Target, a GreA/GreB family elongation factor from Propionivibrio: MQRMVPNKLLTCVSALDKSRLEALIEREFADRALSSSAIKVLHRLRTADLVVQPDDVPRDLVTMNSTVRLVDPIGCEEWELTLVYPEEHDPEENCWSILSTVGAEVFGHRIYQPTRAKRPDSESASWVVADIPFQPEARNWMTM

Starting binder, a 75-residue minibinder: MTPEEFLELMEKRQEEFKEFYQEFNNAYQELLDKYGDDEDFADFLDDLDEILRFMVAFLYYTKERIKEFRRILRR

Predicted complex (target, then binder):
């Protein structure tokens, strides 16, 4: 009997993000060893259960250029970040590079899935991806 | 049992689970301090960390569902 795996349990990446991020990492690490963040990102891209076109991206998936809301339900804190490419890294504007620790950790997560992502200055281990207030694929902005 | 009584039970049990999580997490931190550099325990500690993260996700999800159920029951 074939078991059906619910789509929400399957790991997912957009084909566009996969293509762009693989090219980015190949370029950035052409002459040096991969950082731990780069290794984590590549692993998620290469082991994803589903590679989908941008139009088919689930609305609860953290993608490049998404704004993500993290919450700590134990410590009653929350934090928003925008996941960006390295040249747009600007922590004071809460824009965190895909190659940063939190960026690499949050990429490819779905709402309510366990995550190691947290606000960088937090000592707490109890953070959750709670919401995605902005996802480019939901707005069809990745074509702009 | 009424839906309102069930929701009160859910809230009580959810708070008890939060206390359980905090106790379990504190114990995990002690293990991590003592065995964090011991390769014989690396997989065990990684598995415990993942379990704790599932507990947090469950706490948040149920808390959000309790809020929504309470809104429904007020109508």
């Amino acid at each position: 009997m074939q078991r059906m795996v619910p789509n929400k349990l399957l790991t997912c990446v957009s084909a566009l993000d996969k293509s762009r991020l693989e090219a980015l990492i190949e370029r950035e690490f052409a002459d040096r060893a991969l950082s731990s963040s780069a290794i984590k990102v590549l692993h998620r891209l290469r082991t994803a259960d589903l590679v989908v076109q941008p139009d088919d991206v689930p609305r609860d998936l953290v993608t490049m250029n998404s704004t993500v809301r993290l919450v700590d339900p134990i410590g009653c804190e929350e934090w928003e970040l925008t996941l960006v490419y390295p040249e747009e890294h600007d922590p004071e504007e809460n824009c965190w590079s895909i190659l940063s620790t939190v960026g690499a950790e949050v990429f490819g997560h779905r709402i309510y899935q366990p995550t190691r992502a947290k606000r960088p200055d937090s000592e707490s281990a109890s953070w959750v991806v709670a919401d995605i207030p902005f996802q480019p694929e939901a707005r069809n902005w990745m074509t702009m | 049992m009424t839906p309102e009584e069930f929701l009160e039970l859910m809230e009580k049990r959810q708070e008890e689970f939060k206390e359980f999580y905090q106790e379990f997490n504190n114990a995990y931190q002690e293990l991590l301090d003592k065995y964090g550099d011991d390769e014989d325990f690396a997989d065990f500690l990684d598995d415990l960390d993942e379990i704790l993260r599932f507990m947090v996700a469950f706490l948040y999800y149920t808390k959000e569902r309790i809020k929504e159920f309470r809104r429904i029951l007020r109508r």

The site on the target comprised strand residues Val71, Cys76, Tyr112, Pro114, Thr115, Trp127, Val128 and Ala130, and loop residues Pro73, Ile74, Arg116 and Ser126. All structures and binding outcomes here came from computation, and none from experiment. The starting binder could not be placed on the target with confidence. Mutations were made in the binder, and each mutant was compared with the parent sequence, meaning the best design up to that point.

Putting A57L into the binder raised its predicted affinity. With alanine at this helix 2 position there had been no reliable pose, whereas Leu57 rested against the target's Tyr112, Gln113 and Val128. The longer hydrophobic side chain probably reached a surface that a methyl group could not. This mutant became the parent sequence.

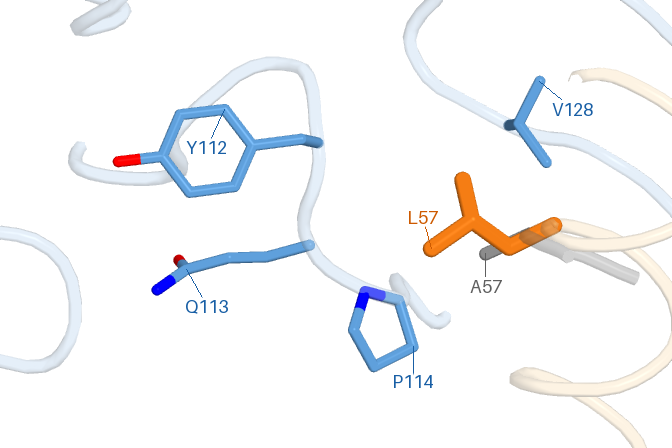
A57L beside target Tyr112, Gln113, Pro114 and Val128, with the old side chain gray, the new one orange and target residues blue. These views use one predicted model apiece and draw its polar contacts as dashes; the text goes by what most predictions agree on, which may be fewer bonds.

Q22R+R53M+K63M improved predicted affinity and was carried forward. In helix 1, Gln22 had only grazed target Ile74, while Arg22 lay against it and hydrogen-bonded to its backbone. In helix 2, Arg53 had bonded to the backbone of target Thr115 and Ala125, but sat near the like-charged Arg116. Met53 gave up those bonds and covered Pro114 and Arg116, plausibly relieving repulsion. Met63 settled on target Pro73, where Lys63 had just brushed Pro73 and Cys76.

The pose also shifted. Binder Tyr21 and Asn25 gained hydrogen bonds to Ser126 and Arg116, respectively, and Val56 met Ile74, while Phe54 left Pro114 and Leu57 left Gln113. No single mutation could be credited.

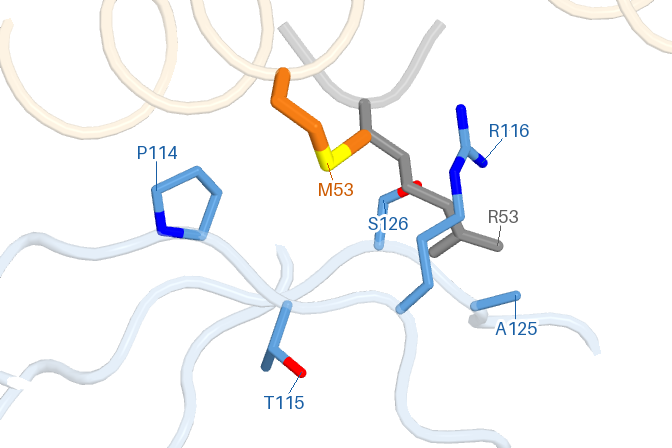
R53M with target Pro114, Thr115, Arg116, Ala125 and Ser126.

The Y28K+M53S+V56I mutant was expected to bind far more weakly than the parent sequence, and it had no dependable pose. Lys28 put a positive charge where tyrosine had skimmed target Arg116. Ser53 removed most of the side chain that had covered Pro114 and Arg116, and Ile56 added bulk where valine had fitted against Pro73, Ile74 and Ser126. Any of these could have contributed.

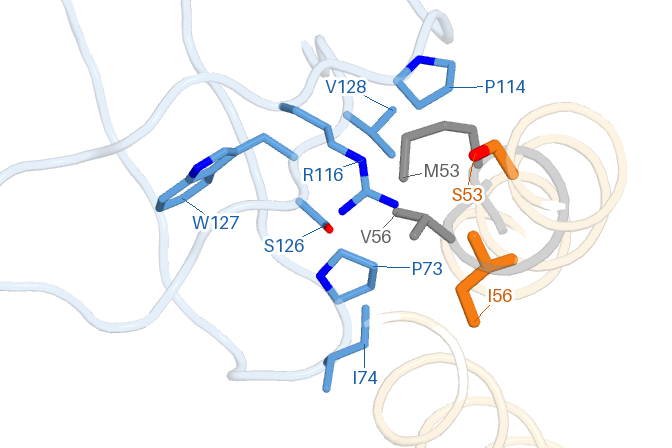
V56I and M53S, overlaid on the parent's pose, with target Pro73, Ile74, Pro114, Arg116 and Ser126 to Val128.

D43W kept modelled affinity about the same and was not retained. Neither side chain at this helix 2 position made lasting contact with the target. Elsewhere, binder Phe54 picked up target Met4, and binder Asp47 lost a salt bridge to target Arg3.

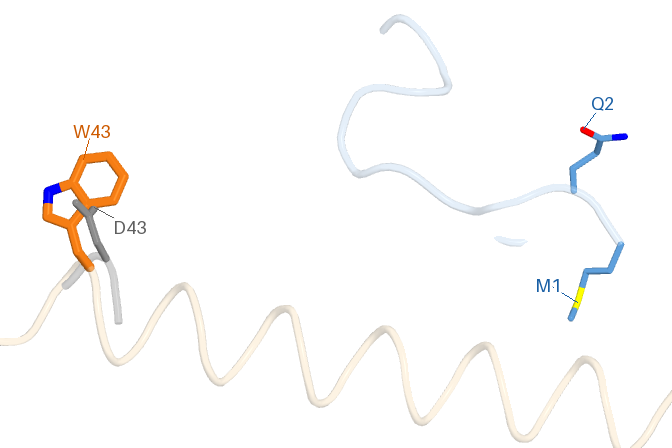
D43W near target Met1 and Gln2.

With E50D in the binder, predicted affinity held, and the parent sequence stayed. Neither acidic residue engaged the target steadily from this point on helix 2. The bridge from Asp47 to target Arg3 again disappeared, which suggested that it contributed little.

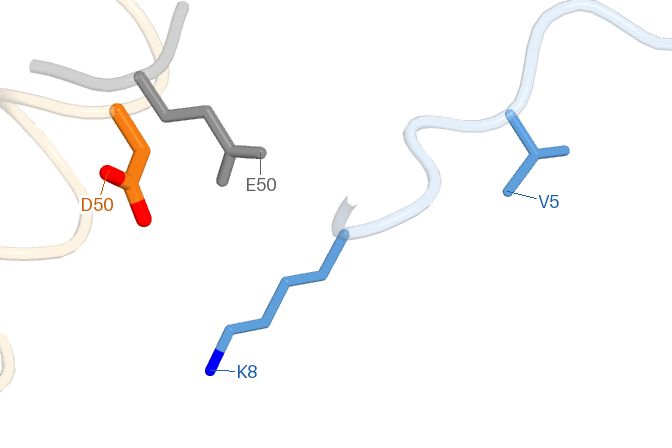
E50D near target Val5 and Lys8.

F41Y left computed affinity essentially as it was and was set aside. The mutation added a hydroxyl to a helix 2 ring that lay away from the target before and after.

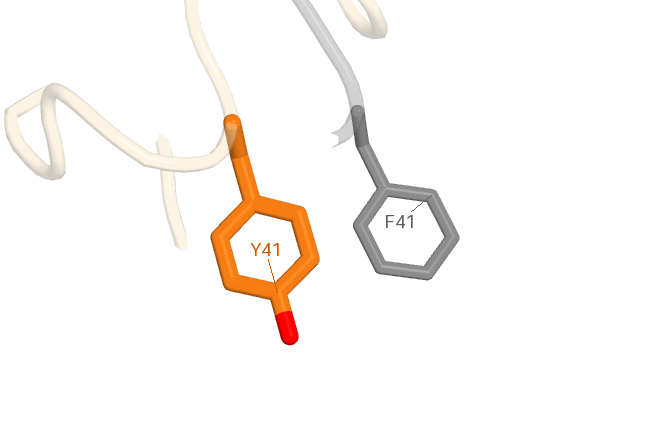
F41Y, with no target residue close enough to draw.

The F54D+Y61W mutant was expected to bind more tightly, and it became the parent sequence. Both positions were in helix 2. Tyr61 had made no steady contact, but the larger indole of Trp61 reached target Tyr112, adding aromatic surface beside the contacts of Leu57 and Tyr60. Neither Phe54 nor Asp54 held on to the target. The tryptophan offered the more visible explanation, although it was never tested alone.

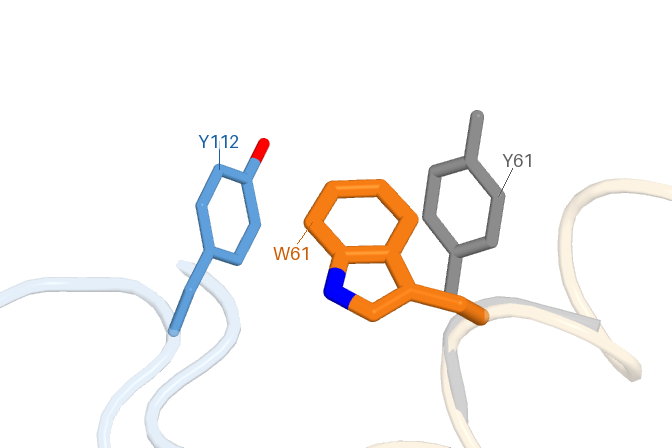
Y61W beside target Tyr112.

K18E+Y28K+D46N lowered predicted affinity sharply and left the binder without a credible pose. Lys18 in helix 1 had leaned on target Ile74, presumably through its methylene groups, and glutamate was shorter and opposite in charge. Lys28 again brought a positive charge toward target Arg116. Asp46 in helix 2 had made only glancing contact with Arg3. The loss could not be assigned to one mutation.

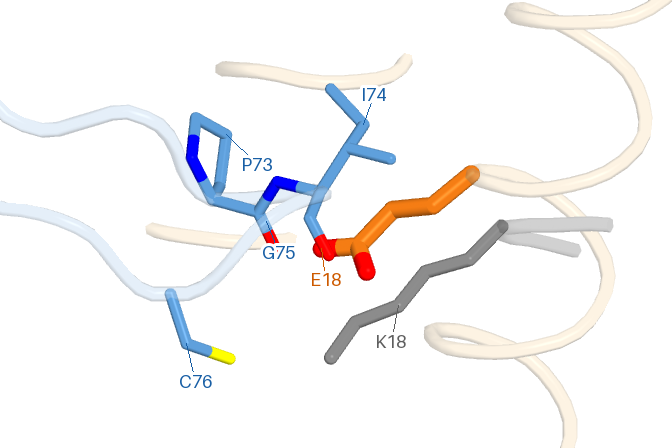
K18E, overlaid on the parent's pose, with target Pro73, Ile74, Gly75 and Cys76.

When R13K+E39G went into the binder, modelled affinity hardly moved, so the pair was dropped. Position 13 in helix 1 and position 39 in helix 2 stayed clear of the interface. Even glycine, which tends to destabilize helices, was tolerated at 39.

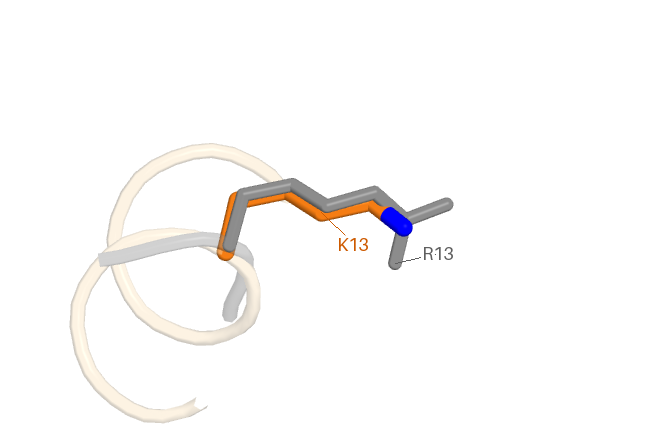
R13K, with no target residue in drawing range.

D46N+R74A left predicted affinity about level and was not kept. Asn46 lost the faint contact that aspartate had made with target Arg3, and binder position 74, late in helix 2, was uninvolved either way. This suggested that D46N had not driven the decline of K18E+Y28K+D46N.

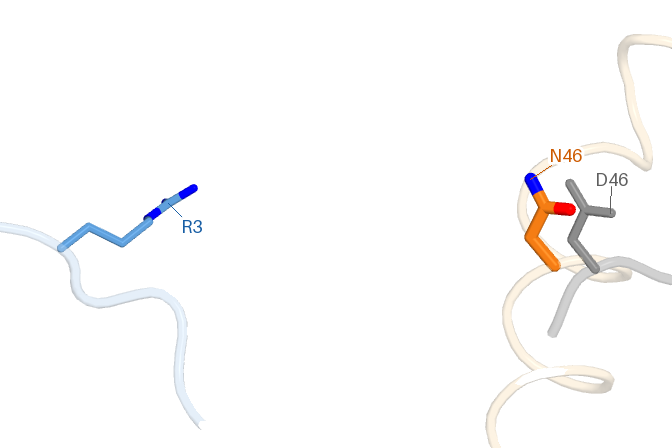
D46N near target Arg3.

The K18Q+R22M+L59I mutant was expected to bind much more weakly. Gln18 only skirted target Pro73 and Ile74, whereas lysine had lain against Ile74. Met22 still met Ile74, but could not reproduce arginine's hydrogen bond to its backbone. Ile59 in helix 2 kept leucine's partners, Pro73 and Ile74, with a differently branched side chain. All three bordered the same target loop, so a poorer overall fit around it was a reasonable inference.

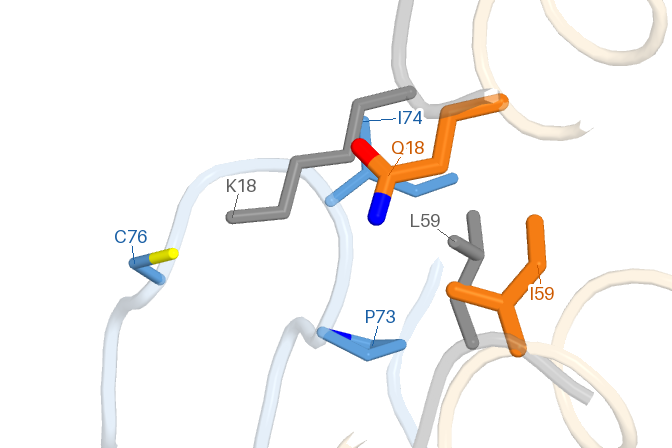
L59I and K18Q with target Pro73, Ile74 and Cys76.

L73I kept computed affinity roughly unchanged and was not adopted. It exchanged one hydrophobic isomer for another near the end of helix 2, where neither engaged the target.

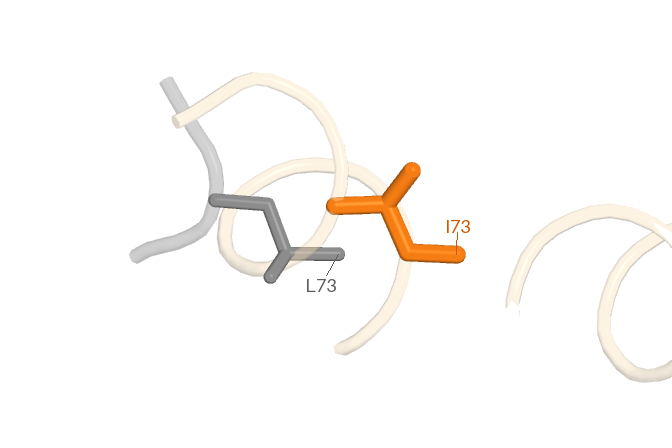
L73I, with no target residue near enough to show.

With F20M+D49N+R75Q, predicted affinity held, and the parent sequence remained. Asp49 in helix 2 had formed a salt bridge with target Arg116, and Asn49 replaced it with a hydrogen bond, so a neutral polar partner seemed sufficient. Binder positions 20, in helix 1, and 75, at the C-terminus, made no stable contacts.

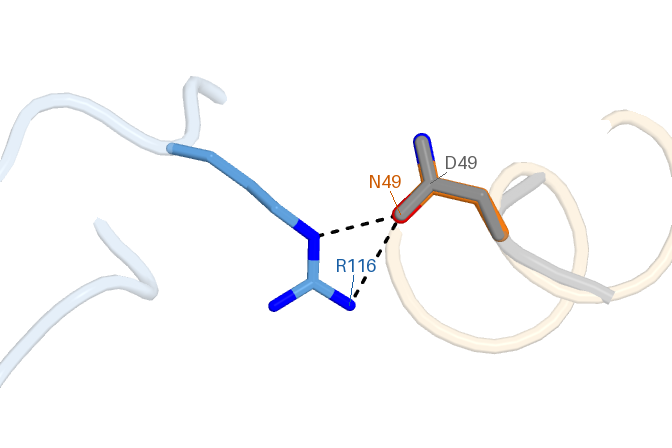
D49N beside target Arg116.

L52N+L59V greatly weakened predicted affinity. In helix 2, Asn52 lost leucine's marginal contact with target Arg116, while the shorter Val59 still touched Pro73 and Ile74. Binder Lys18 and Val56 both came away from Ile74, and Asn25 lost its hydrogen bond to Arg116. These wider losses hinted that one or both leucines helped seat the two helices on the target.

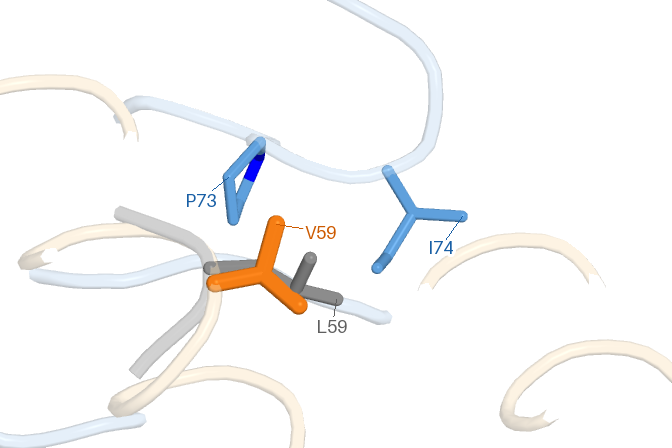
L59V with target Pro73 and Ile74.

The R75Q mutant was expected to bind about as tightly as the parent sequence and did not replace it. The binder's terminal residue had no lasting partner on the target, whether charged or neutral.

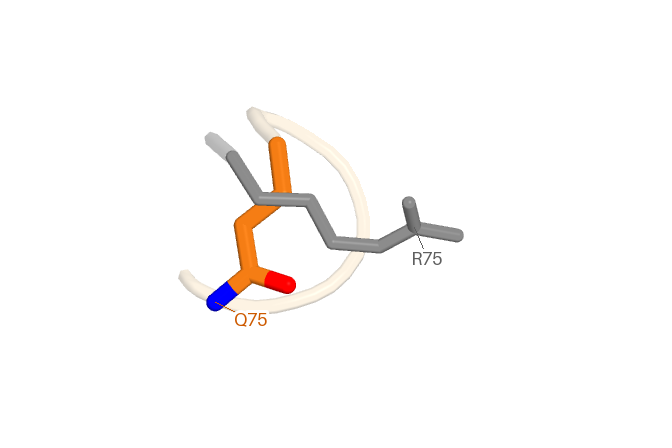
R75Q, with no target residue close enough to draw.

R22Y+Y60N lowered modelled affinity steeply, and no trustworthy pose remained. Tyr60 in helix 2 had spanned target Val71, Pro73, Tyr112, Val128 and Ala130, a largely hydrophobic patch that a small polar asparagine was ill suited to cover. The other mutation removed the arginine that had gripped Ile74 and its backbone. Losing the Tyr60 ring was a likely cause, but the two effects were not separated.

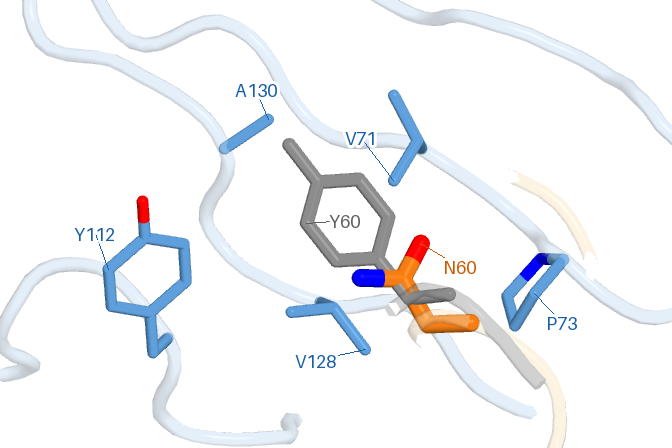
Y60N with target Val71, Pro73, Tyr112, Val128 and Ala130.

Introducing D33A+I72L+L73I made little difference to predicted affinity, and the mutations were not kept. Binder position 33 in helix 1 and positions 72 and 73 in helix 2 remained outside the interface.

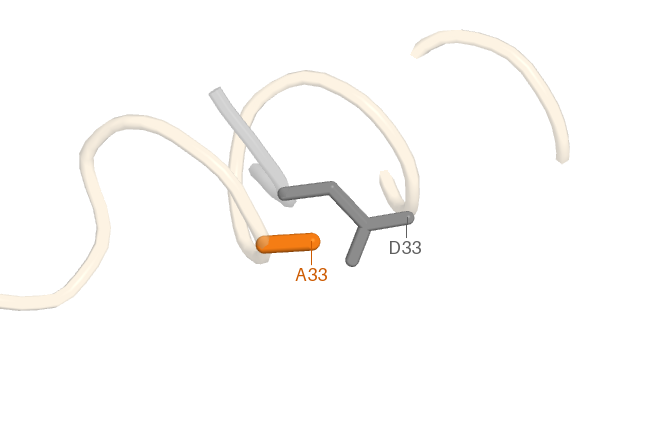
D33A, with no target residue in drawing range.

Y28E+V56S weakened computed affinity by a large margin, even though each new side chain made a polar contact. Glu28 formed a salt bridge with target Arg116, which tyrosine had only grazed. Ser56 hydrogen-bonded to Ser126 but gave up valine's packing against Pro73 and Ile74, and binder Leu57 lost Val128. The polar bonds apparently could not repay the lost hydrophobic contact. Tyr28 may also have mattered, since mutants with either charge there had fared poorly, though always alongside other mutations.

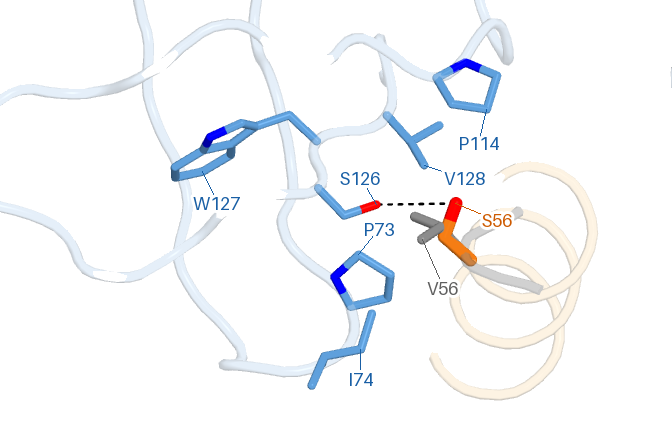
V56S with target Pro73, Ile74, Pro114, Ser126, Trp127 and Val128.

The R13K+T62V+R70K mutant was expected to bind more tightly and became the parent sequence. Position 13 in helix 1 and positions 62 and 70 in helix 2 had no steady target contact before or after, although binder Met63 now also reached target Val71. Direct contacts at the mutated positions did not explain the gain. R13K had made little difference when paired with E39G, which pointed tentatively to the other two mutations.

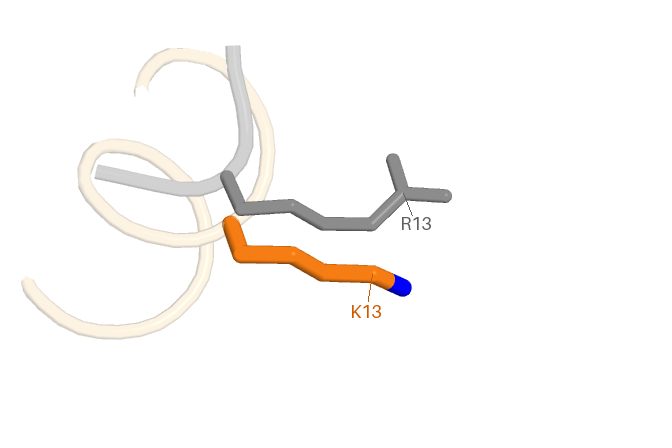
R13K, with no target residue near enough to show.

That mutant was the best design overall, with a confidently modelled interface and far better predicted binding than the starting binder. It carried R13K+Q22R+R53M+F54D+A57L+Y61W+T62V+K63M+R70K.

Final sequence: MTPEEFLELMEKKQEEFKEFYREFNNAYQELLDKYGDDEDFADFLDDLDEILMDMVLFLYWVMERIKEFKRILRR

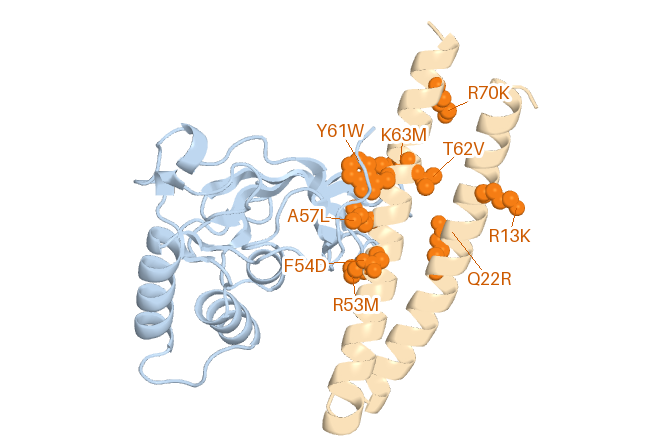
The whole final complex, with the target pale blue, the binder pale orange and side chains that differ from the start as orange spheres.

The predictions favored a hydrophobic face on the binder's helix 2. Tyr60 supplied a broad ring across the target's Val71, Pro73, Tyr112, Val128 and Ala130. Next to it, Leu57 reached Tyr112 and Val128, and a large aromatic, Trp61, added contact with Tyr112. A compact Val56, together with Leu59, fitted the target's Pro73 and Ile74, while the flexible, uncharged Met63 covered Val71 and Pro73. From helix 1, the long side chains of Lys18 and Arg22 and the ring of Tyr21 closed around Ile74, with Tyr21 also hydrogen-bonding to Ser126.

Around the target's Arg116, the models favored a neutral, hydrophobic Met53, which also covered Pro114, and polar partners in Asn25 and either aspartate or asparagine at binder position 49. They argued against positive charge close to Arg116, small polar residues at 53, 56 or 60, and disturbing Lys18, Arg22, Tyr28, Leu52 or Leu59. Those cautions all came from combined mutants, and only Leu57 was shown to help on its own. Contacts with the target's N-terminus appeared dispensable, and most mutations away from the interface left predicted affinity unchanged.